Nanobody mutations at the helical face of a DUF4375 domain-containing protein

The target, a DUF4375 domain-containing protein: MNEQSAIQFLSTVRKPLLTLHKAILDHERAGYEREFGPVTPAAFLQVLINGSGFRWLTPFSTIIANVDETLDAKDASPDDRIGAAEGVAALFSGEESAEFYERYQALLQASPEILHLHGTVVPLLNALKN

The starting nanobody: EVQLVESGGGLVQPGGSLRLSCAASGFIFATYLDSWVRQAPGKGLEWVATILQILNLIDYVDSVKGRFTISRDNAKKSLYLQMNSLRAEDTAVYYCAKNPLGSSEPRYRGQGTLVTVSS

Co-folded model of the target and the binder:
């Protein structure tokens, strides 16, 4: 993978990643409310901040932050850009976090919406491999 | 590297208002937990407010509910804290902080802006 391919990938994958992240959070909120009953927005925010049940999402949130930082940094090196692109691929291959990967695979089976959005990310990951 | 710069602090009388701003030098994803924390003289850090914009979730510490409003402006890459009905107990250095969701520590924190509420 070269720097030009990494820049193209990072610029293109950003919006699909954000859309997918939101869909996962909406799904998790619905699941939480099914199990524990309706929660106010403030209460759910405290669950997200304090709850150990959502820490499996940290690798995804961190990768999105890394993509943001790398695209905005004027002094980012070619290795920084390539590293960020490889980090996104490692997240979805299970190399970054086994817990994220297992939970994510379960979501693909449980949610047609998340499966569809995953399908918008897969071609971008495949193009990176070229 | 993203940097956060707070502004808008100053001296204000009790019952007055101030609007704090936190400008980010970089692009901001909606998935960050954006927070205001404060440190009163001789005390530890106190969480004040958090916004998670991707889900439109907001919460405040009880002592500021109804008086403070946290908000974001994505076009200006800025986080705000509107502070009304200020009290002497609100005197502190105010910091903004940004955490990726699920992280226990901020990825970014500013240098702070001083708010003094005094007659």
């Amino acid at each position: 993978m070269n720097e030009q391919s990494a820049i193209q990938f990072l610029s293109t994958v950003r919006k699909p990643l954000l859309t997918l992240h939101k869909a996962i959070l909406d799904h998790e909120r619905a699941g939480y409310e099914r199990e524990f009953g309706p929660v106010t927005p403030a209460a759910f925010l405290q669950v997200l901040i304090n709850g150990s049940g959502f820490r499996w999402l940290t690798p995804f949130s961190t990768i999105i932050a890394n993509v943001d930082e790398t695209l905005d940094a004027k002094d980012a090196s070619p290795d920084d850009r390539i590293g960020a692109a490889e980090g996104v691929a490692a997240l979805f291959s299970g190399e970054e976090s086994a817990e994220f990967y297992e939970r994510y695979q379960a979501l693909l089976q449980a949610s047609p919406e998340i499966l569809h959005l995953h399908g918008t990310v897969v071609p971008l990951l495949n193009a990176l491999k070229n | 590297e993203v940097q956060l710069v707070e502004s808008g602090g100053g001296l204000v009388q009790p019952g007055g208002s101030l609007r704090l701003s936190c400008a980010a030098s970089g692009f901001i994803f909606a998935t960050y937990l954006d927070s205001w924390v404060r440190q009163a003289p001789g005390k530890g850090l106190e969480w004040v407010a958090t916004i998670l914009q991707i889900l439109n979730l907001i919460d405040y510490v009880d002592s500021v509910k109804g008086r403070f409003t946290i908000s974001r402006d994505n076009a200006k890459k800025s986080l705000y804290l509107q502070m009304n009905s200020l009290r002497a107990e609100d005197t502190a250095v105010y910091y903004c902080a940004k955490n990726p969701l699920g992280s226990s520590e901020p990825r970014y924190r500013g240098q702070g802006t001083l708010v003094t509420v005094s007659s």

The site is mostly helical. It includes a hydrophobic patch (target Leu25, Leu45, Leu48 and Ile49), a stretch of small side chains (target Thr58, Ser61, Thr62 and Ala65) and an acidic edge (target Asp68, Glu69 and Asp72). All structures and binding outcomes here are computed, and none is measured.

Numbering is sequential along each chain and follows no antibody scheme. Residues belong to the nanobody unless marked as the target's. The baseline is the best design so far, and mutations carry forward only when a design scores above it.

1. Q: How does p.Arg107Trp in CDR3 compare with the starting nanobody? A: It is predicted to bind more weakly. Arg107 forms a salt bridge with target Glu69, hydrogen-bonds to target Asn66 and rests on target Ala65. Tryptophan finds no stable contact, so losing these polar interactions probably explains the drop.

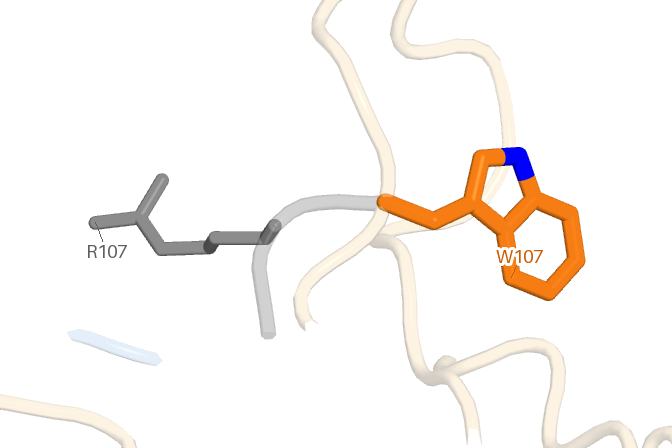
Close-up of p.Arg107Trp with the old binder overlaid on the new pose, the old side chain gray and the new orange; target residues, blue in close-ups, are too distant to appear here. Each close-up shows one of several predicted models, with close polar atoms joined by dashes; some don't hold up in repeat predictions, and the text doesn't count them.

2. Q: What does p.Thr50Phe do in CDR2? A: It scores far below the baseline. Both side chains touch target Leu45 and Ile49, and Trp47 now meets target Gln46. The contacts do not explain the loss, though the ring may be too bulky here.

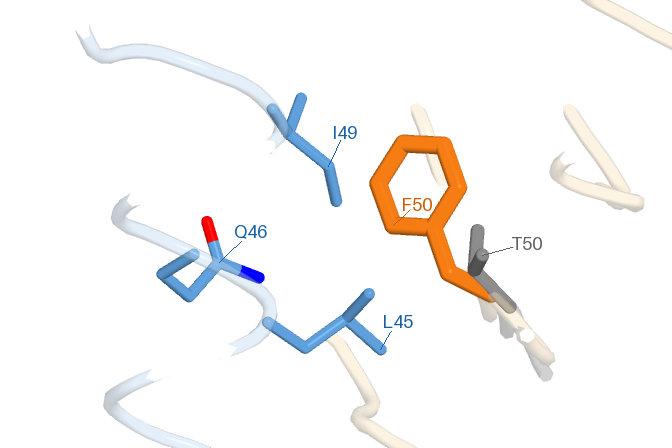
p.Thr50Phe beside target Leu45, Gln46 and Ile49.

3. Q: How does p.Ile54Trp/p.Gly102Glu fare? A: Predicted binding is much weaker. In CDR2, Trp54 keeps target Lys22 and adds target Leu18. In CDR3, Glu102 hydrogen-bonds to target Ser61 but brings a charge against hydrophobic target Phe54 and Leu57. The loop's backbone hydrogen bonds to target Thr58 and Ser61 disappear, a plausible cost, although neither mutation is tested alone.

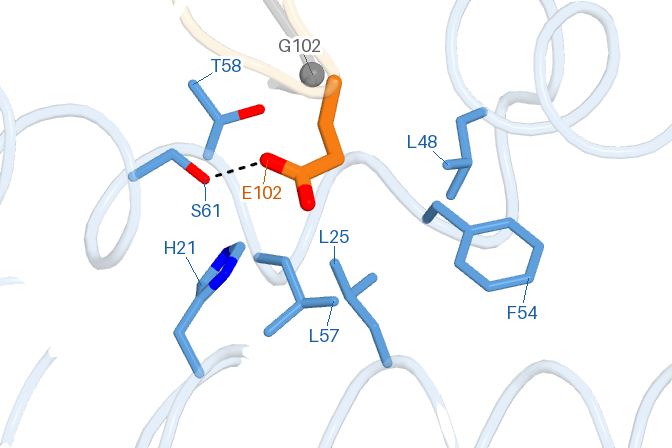
p.Gly102Glu with target residues including Phe54, Leu57, Thr58 and Ser61.

4. Q: What follows from p.Phe27Lys in CDR1? A: The design scores about level with the baseline. Lys27 stays against target Asp72 and adds a backbone hydrogen bond to it, but repulsion from nearby target Arg14 may cancel any benefit.

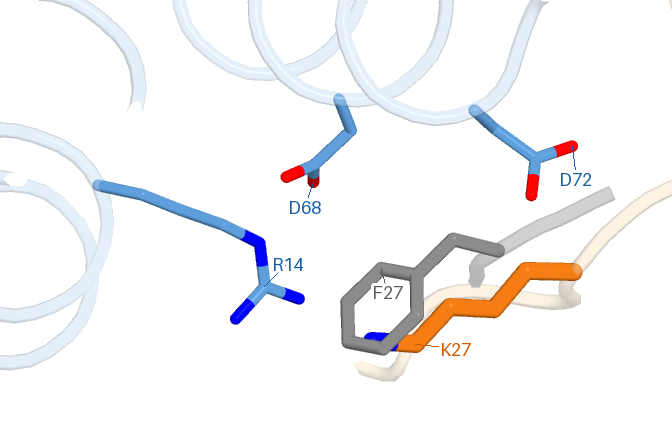
p.Phe27Lys near target Arg14, Asp68 and Asp72.

5. Q: Where does p.Asp59Trp/p.Ser103Leu rank? A: It scores far below the baseline. In CDR2, Trp59 covers target Ala42, Leu45 and Gln46 but gives up aspartate's hydrogen bond to that glutamine. In CDR3, Leu103 leans on target Thr58, which serine only grazes. The lost bond or the added bulk at either position could be responsible.

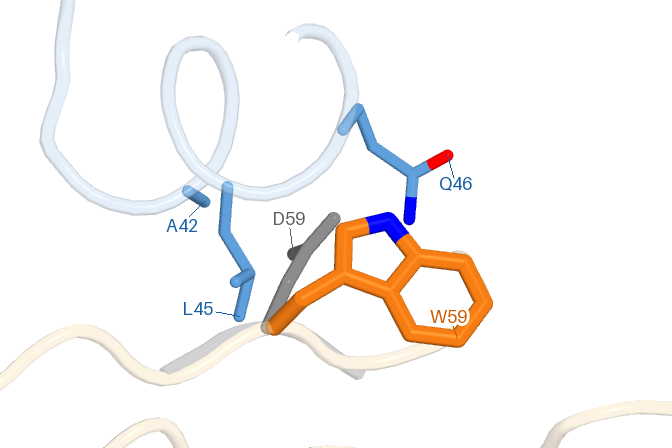
p.Asp59Trp with target Ala42, Leu45 and Gln46.

6. Q: What happens with p.Leu101Ser/p.Gly102Leu in CDR3? A: The nanobody is predicted to bind more weakly. Leu101 nestles against target Leu25 and Leu48, and the backbone at 101 and 102 hydrogen-bonds to target Ser61 and Thr58. Both replacements merely brush the surface, suggesting that a leucine one step along cannot reproduce this fit.

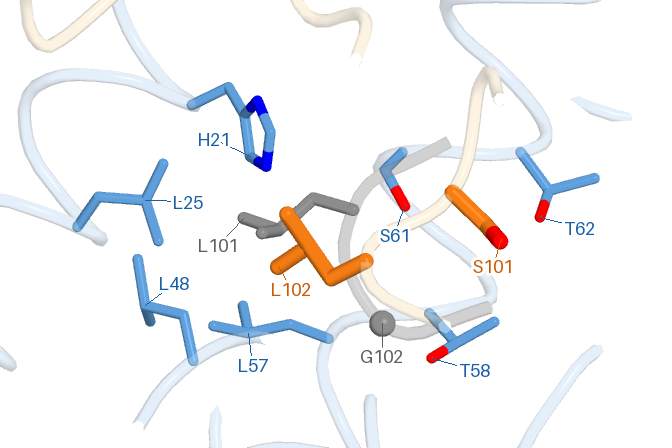
p.Leu101Ser/p.Gly102Leu among target residues including Leu25, Leu48, Thr58 and Ser61.

7. Q: What is the effect of p.Ile54Gln/p.Pro100Ile? A: This design is predicted to bind more tightly and becomes the baseline. Gln54 retains contact with target Lys22, and its amide adds a hydrogen bond to target His21. In CDR3, Ile100 extends proline's contact with target Ser61 to target Thr62 and Ala65, while the Leu101 backbone bond moves from target Ser61 to target Thr58. Either mutation, or both, may supply the gain.

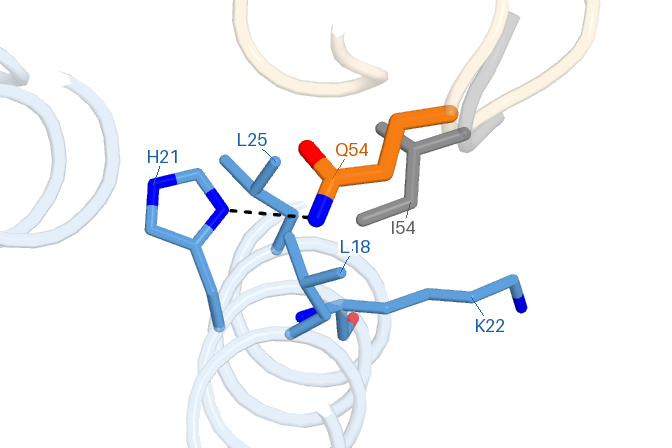
p.Ile54Gln beside target Leu18, His21, Lys22 and Leu25.

8. Q: How does p.Phe27Tyr/p.Tyr32Ile in CDR1 compare? A: Predicted binding is essentially unchanged. Tyr27 keeps target Asp72 but leaves target Asp68, and Ile32 loses tyrosine's contact with target Ala65 and hydrogen bond to target Glu69. Those interactions seem dispensable, unless the mutations offset each other.

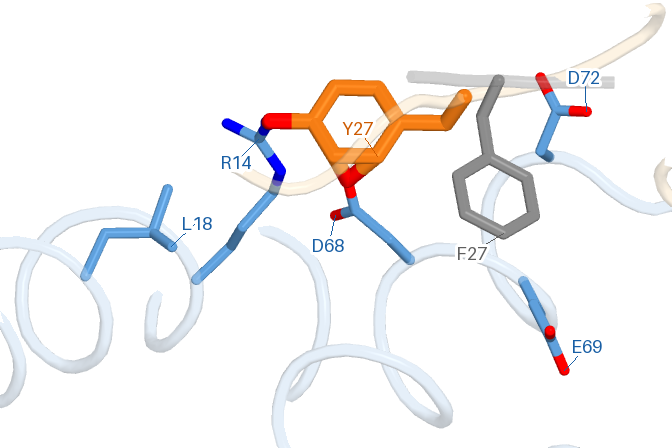
p.Phe27Tyr with target residues including Asp68, Glu69 and Asp72.

9. Q: What about p.Thr31Ile/p.Tyr32Lys in the same loop? A: It scores below the baseline. Neither new residue holds a stable contact, so Thr31's fit against target His21 and Ile64 goes along with the Tyr32 interactions. Gln54 also leaves target Lys22. Design 8 tolerates losing Tyr32, which points toward position 31, but lysine may carry its own cost.

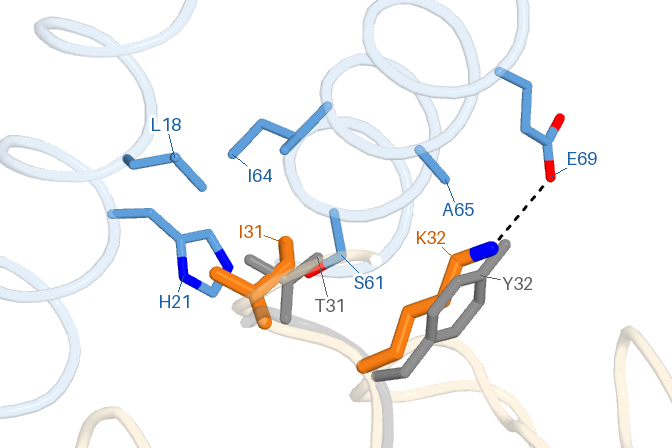
p.Thr31Ile/p.Tyr32Lys with target residues including His21, Ile64, Ala65 and Glu69.

10. Q: Where does p.Phe27Asn rank? A: It scores above the baseline and is carried forward. Phenylalanine lies against target Asp68 and Asp72, whereas asparagine hydrogen-bonds to the latter through both side chain and backbone. A small neutral amide may suit this edge better than a ring or a long, charged lysine.

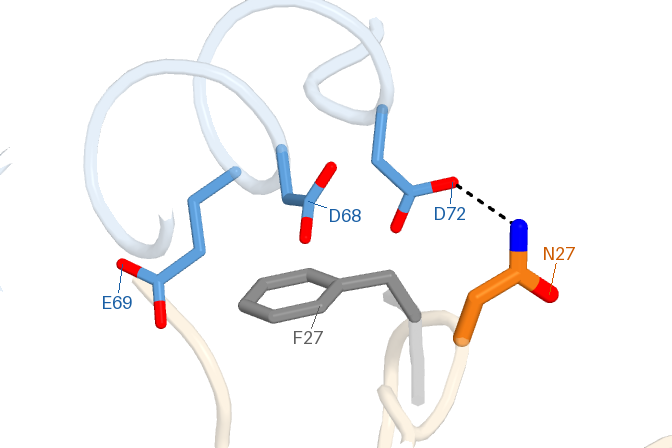
p.Phe27Asn beside target Asp68, Glu69 and Asp72.

11. Q: What does p.Thr31Arg do? A: The design is predicted to bind far more weakly. In this baseline, Thr31 only skims target Leu18, Ile64 and Asp68. Arginine reaches target Leu18, but Asn27 loses its side-chain bond to target Asp72 and Phe29 leaves target Asp68. The long side chain may displace CDR1.

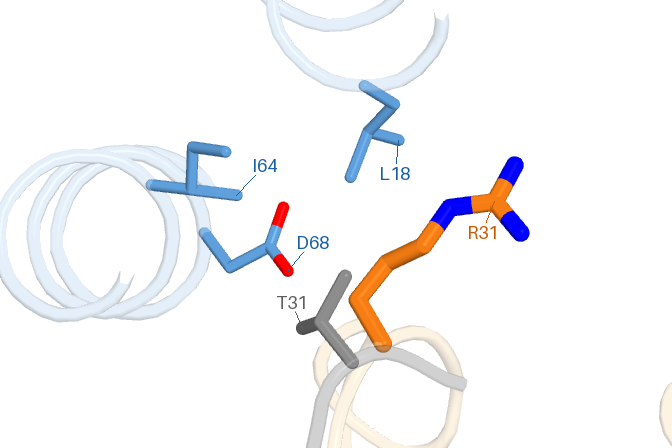
p.Thr31Arg near target Leu18, Ile64 and Asp68.

12. Q: How does p.Leu33Pro/p.Ile100Pro fare? A: It scores far below the baseline. Restoring Pro100 gives up close contact with target Ser61 and Thr62. Pro33 still meets target Ile49, but CDR1 contacts shift: Thr31 gains target His21 and Ser61, while Phe29 leaves target Asp72 and Tyr32 loses its bond to target Glu69. Lost packing and proline's restricted backbone may both contribute.

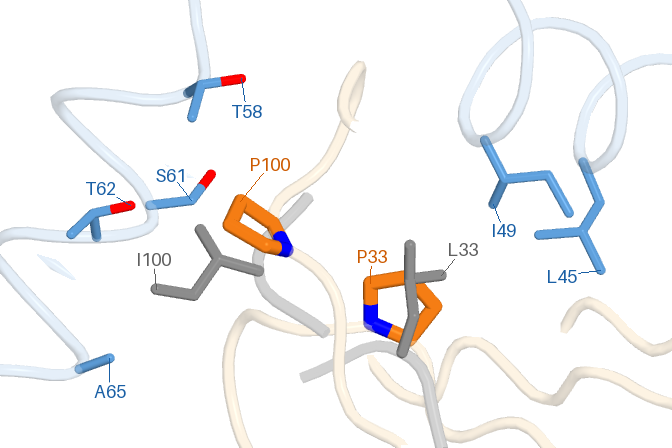
p.Leu33Pro/p.Ile100Pro with target residues including Ile49, Ser61 and Thr62.

13. Q: What is the effect of p.Thr31Tyr? A: Weaker binding is predicted. The ring engages target Leu18 and His21, but Gln54 loses its hydrogen bond to that histidine and Phe29 parts from target Asp68 and Asp72. A larger residue again appears to gain contacts at its neighbors' expense.

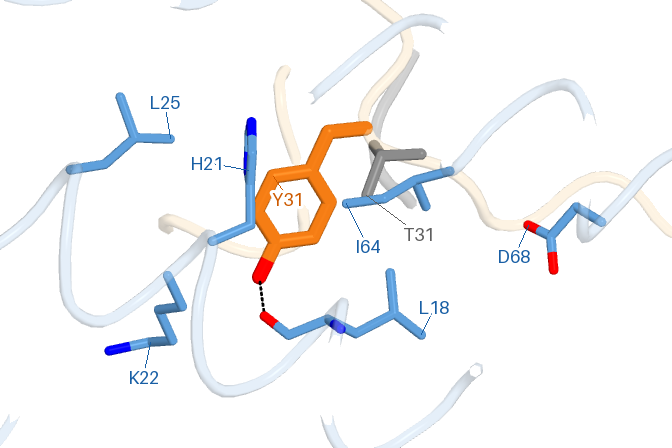
p.Thr31Tyr with target residues including Leu18, His21 and Asp68.

14. Q: What happens with p.Phe29Ser in CDR1? A: The design is predicted to bind more tightly and replaces the baseline. Phe29 holds a nonpolar ring against target Asp68 and Asp72. Serine instead hydrogen-bonds to target Asp68, probably a better match for an acidic surface. Thr31 also settles back onto target His21 and Ile64, and framework Val2 meets target Glu69.

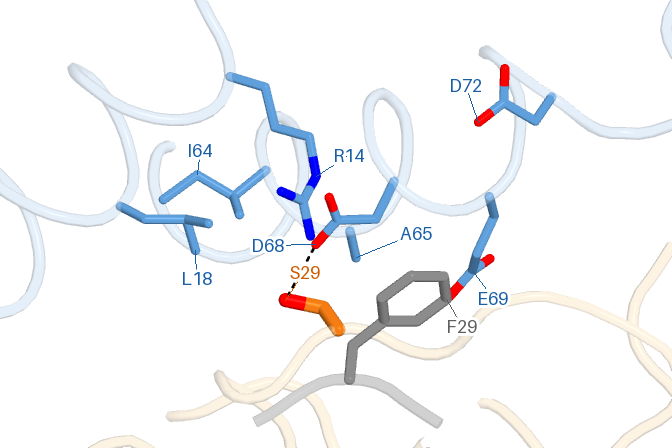
p.Phe29Ser among target residues including Ile64, Asp68, Glu69 and Asp72.

15. Q: How does p.Thr31Tyr/p.Asp59Ser compare? A: It scores below the baseline. Ser59 preserves the hydrogen bond to target Gln46, while Tyr31 trades target His21 for target Leu18 and Asp68. Ser29 gains contacts, but Leu33 leaves target Ile49 and Gln54 loses a bond to the backbone of target Leu18. Design 13 makes tyrosine the likelier cause, without clearing serine.

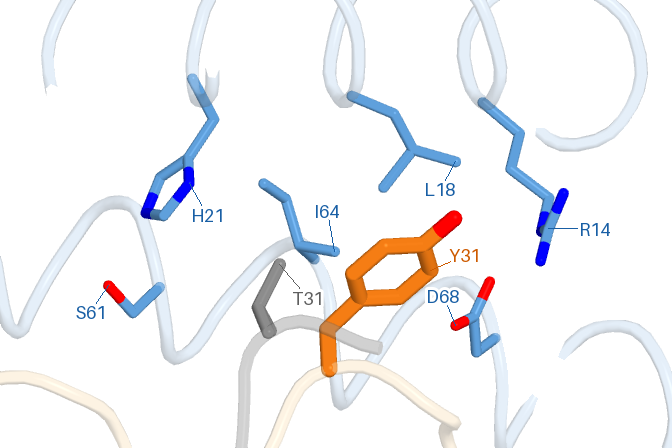
p.Thr31Tyr beside target residues including Leu18, His21, Ile64 and Asp68.

16. Q: What follows from p.Thr31Glu? A: The nanobody is predicted to bind more weakly. Glutamate keeps threonine's contacts with target His21 and Ile64 but puts a negative charge near target Asp68. Ser29 packs less closely there, and Tyr32 loses its bond to target Glu69. Repulsion may compound the cost of extra length.

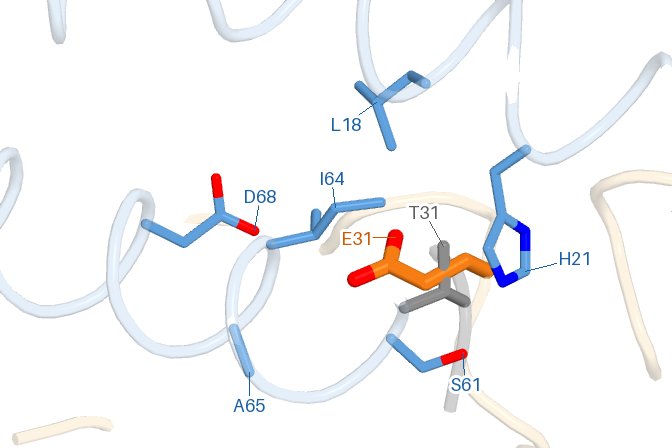
p.Thr31Glu with target residues including His21, Ile64 and Asp68.

17. Q: Where does p.Thr50Arg rank? A: It scores below the baseline. Arginine keeps target Ile49 but loses target Leu45. Meanwhile Leu101 leaves target Leu25, and Gly102 loses its backbone bond to target Thr58. Together with design 2, this suggests that position 50 needs a compact side chain against the hydrophobic patch.

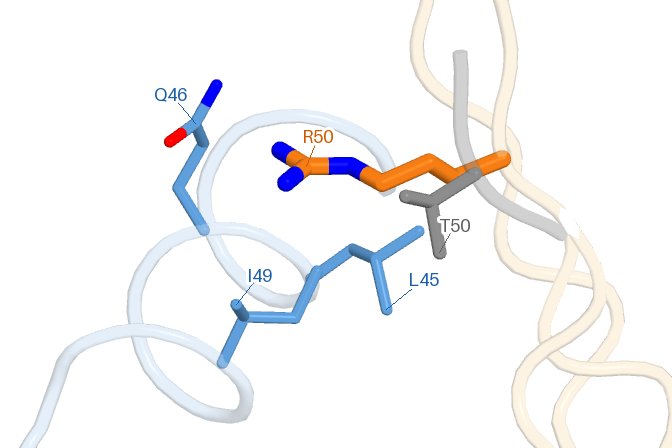
p.Thr50Arg near target Leu45, Gln46 and Ile49.

18. Q: What does p.Ile28Lys/p.Tyr108Asn do? A: The design is predicted to bind much more weakly. Position 28 in CDR1 hardly reaches the target with either side chain. In CDR3, Tyr108 lies against target Glu69 and hydrogen-bonds to it, whereas the shorter asparagine has no lasting contact. That loss is the likelier explanation, though it is not isolated.

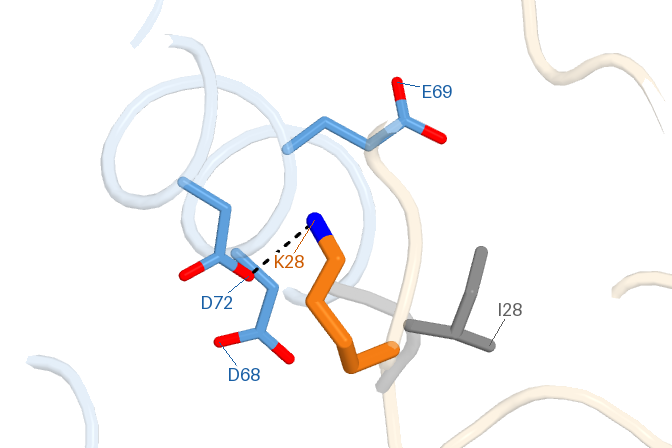
p.Ile28Lys with target Asp68, Glu69 and Asp72.

Design 14 is the best overall, carrying p.Phe27Asn/p.Phe29Ser/p.Ile54Gln/p.Pro100Ile. It scores far above the starting nanobody, and its interface is predicted with confidence.

Its sequence: EVQLVESGGGLVQPGGSLRLSCAASGNISATYLDSWVRQAPGKGLEWVATILQQLNLIDYVDSVKGRFTISRDNAKKSLYLQMNSLRAEDTAVYYCAKNILGSSEPRYRGQGTLVTVSS

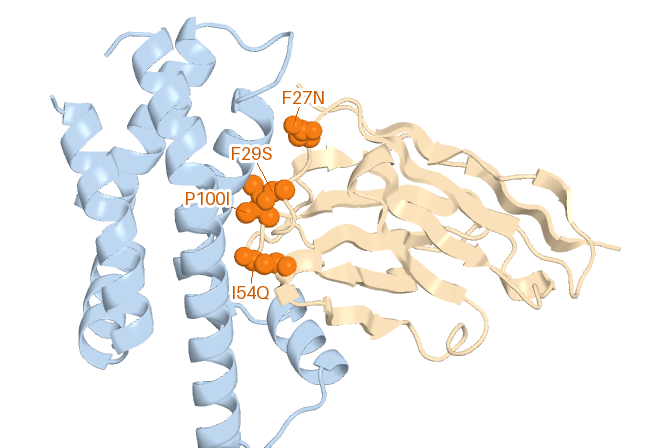
The final complex, with the target pale blue, the nanobody pale orange and side chains that differ from the start shown as orange spheres.

The predictions favor a binder that matches each part of the site. Leu33, Leu55, Leu57 and Leu101 cover the hydrophobic patch alongside a compact Thr50. Ile100 lies on target Ser61 and Thr62, and the backbones of Leu101 and Gly102 bond to target Thr58. Around this core, Gln54 and Asp59 supply hydrogen bonds to target His21 and Gln46.

At the acidic edge, the predictions prefer small, neutral polar residues at 27 and 29, with Arg107 and Tyr108 engaging target Glu69. They disfavor larger or charged replacements for Thr31 and Thr50, and removing the Arg107 salt bridge. Paired mutations also caution against disturbing Leu101, Gly102 or Tyr108, or placing prolines at 33 and 100. Added bulk that creates new contacts often scores lower when existing hydrogen bonds are lost.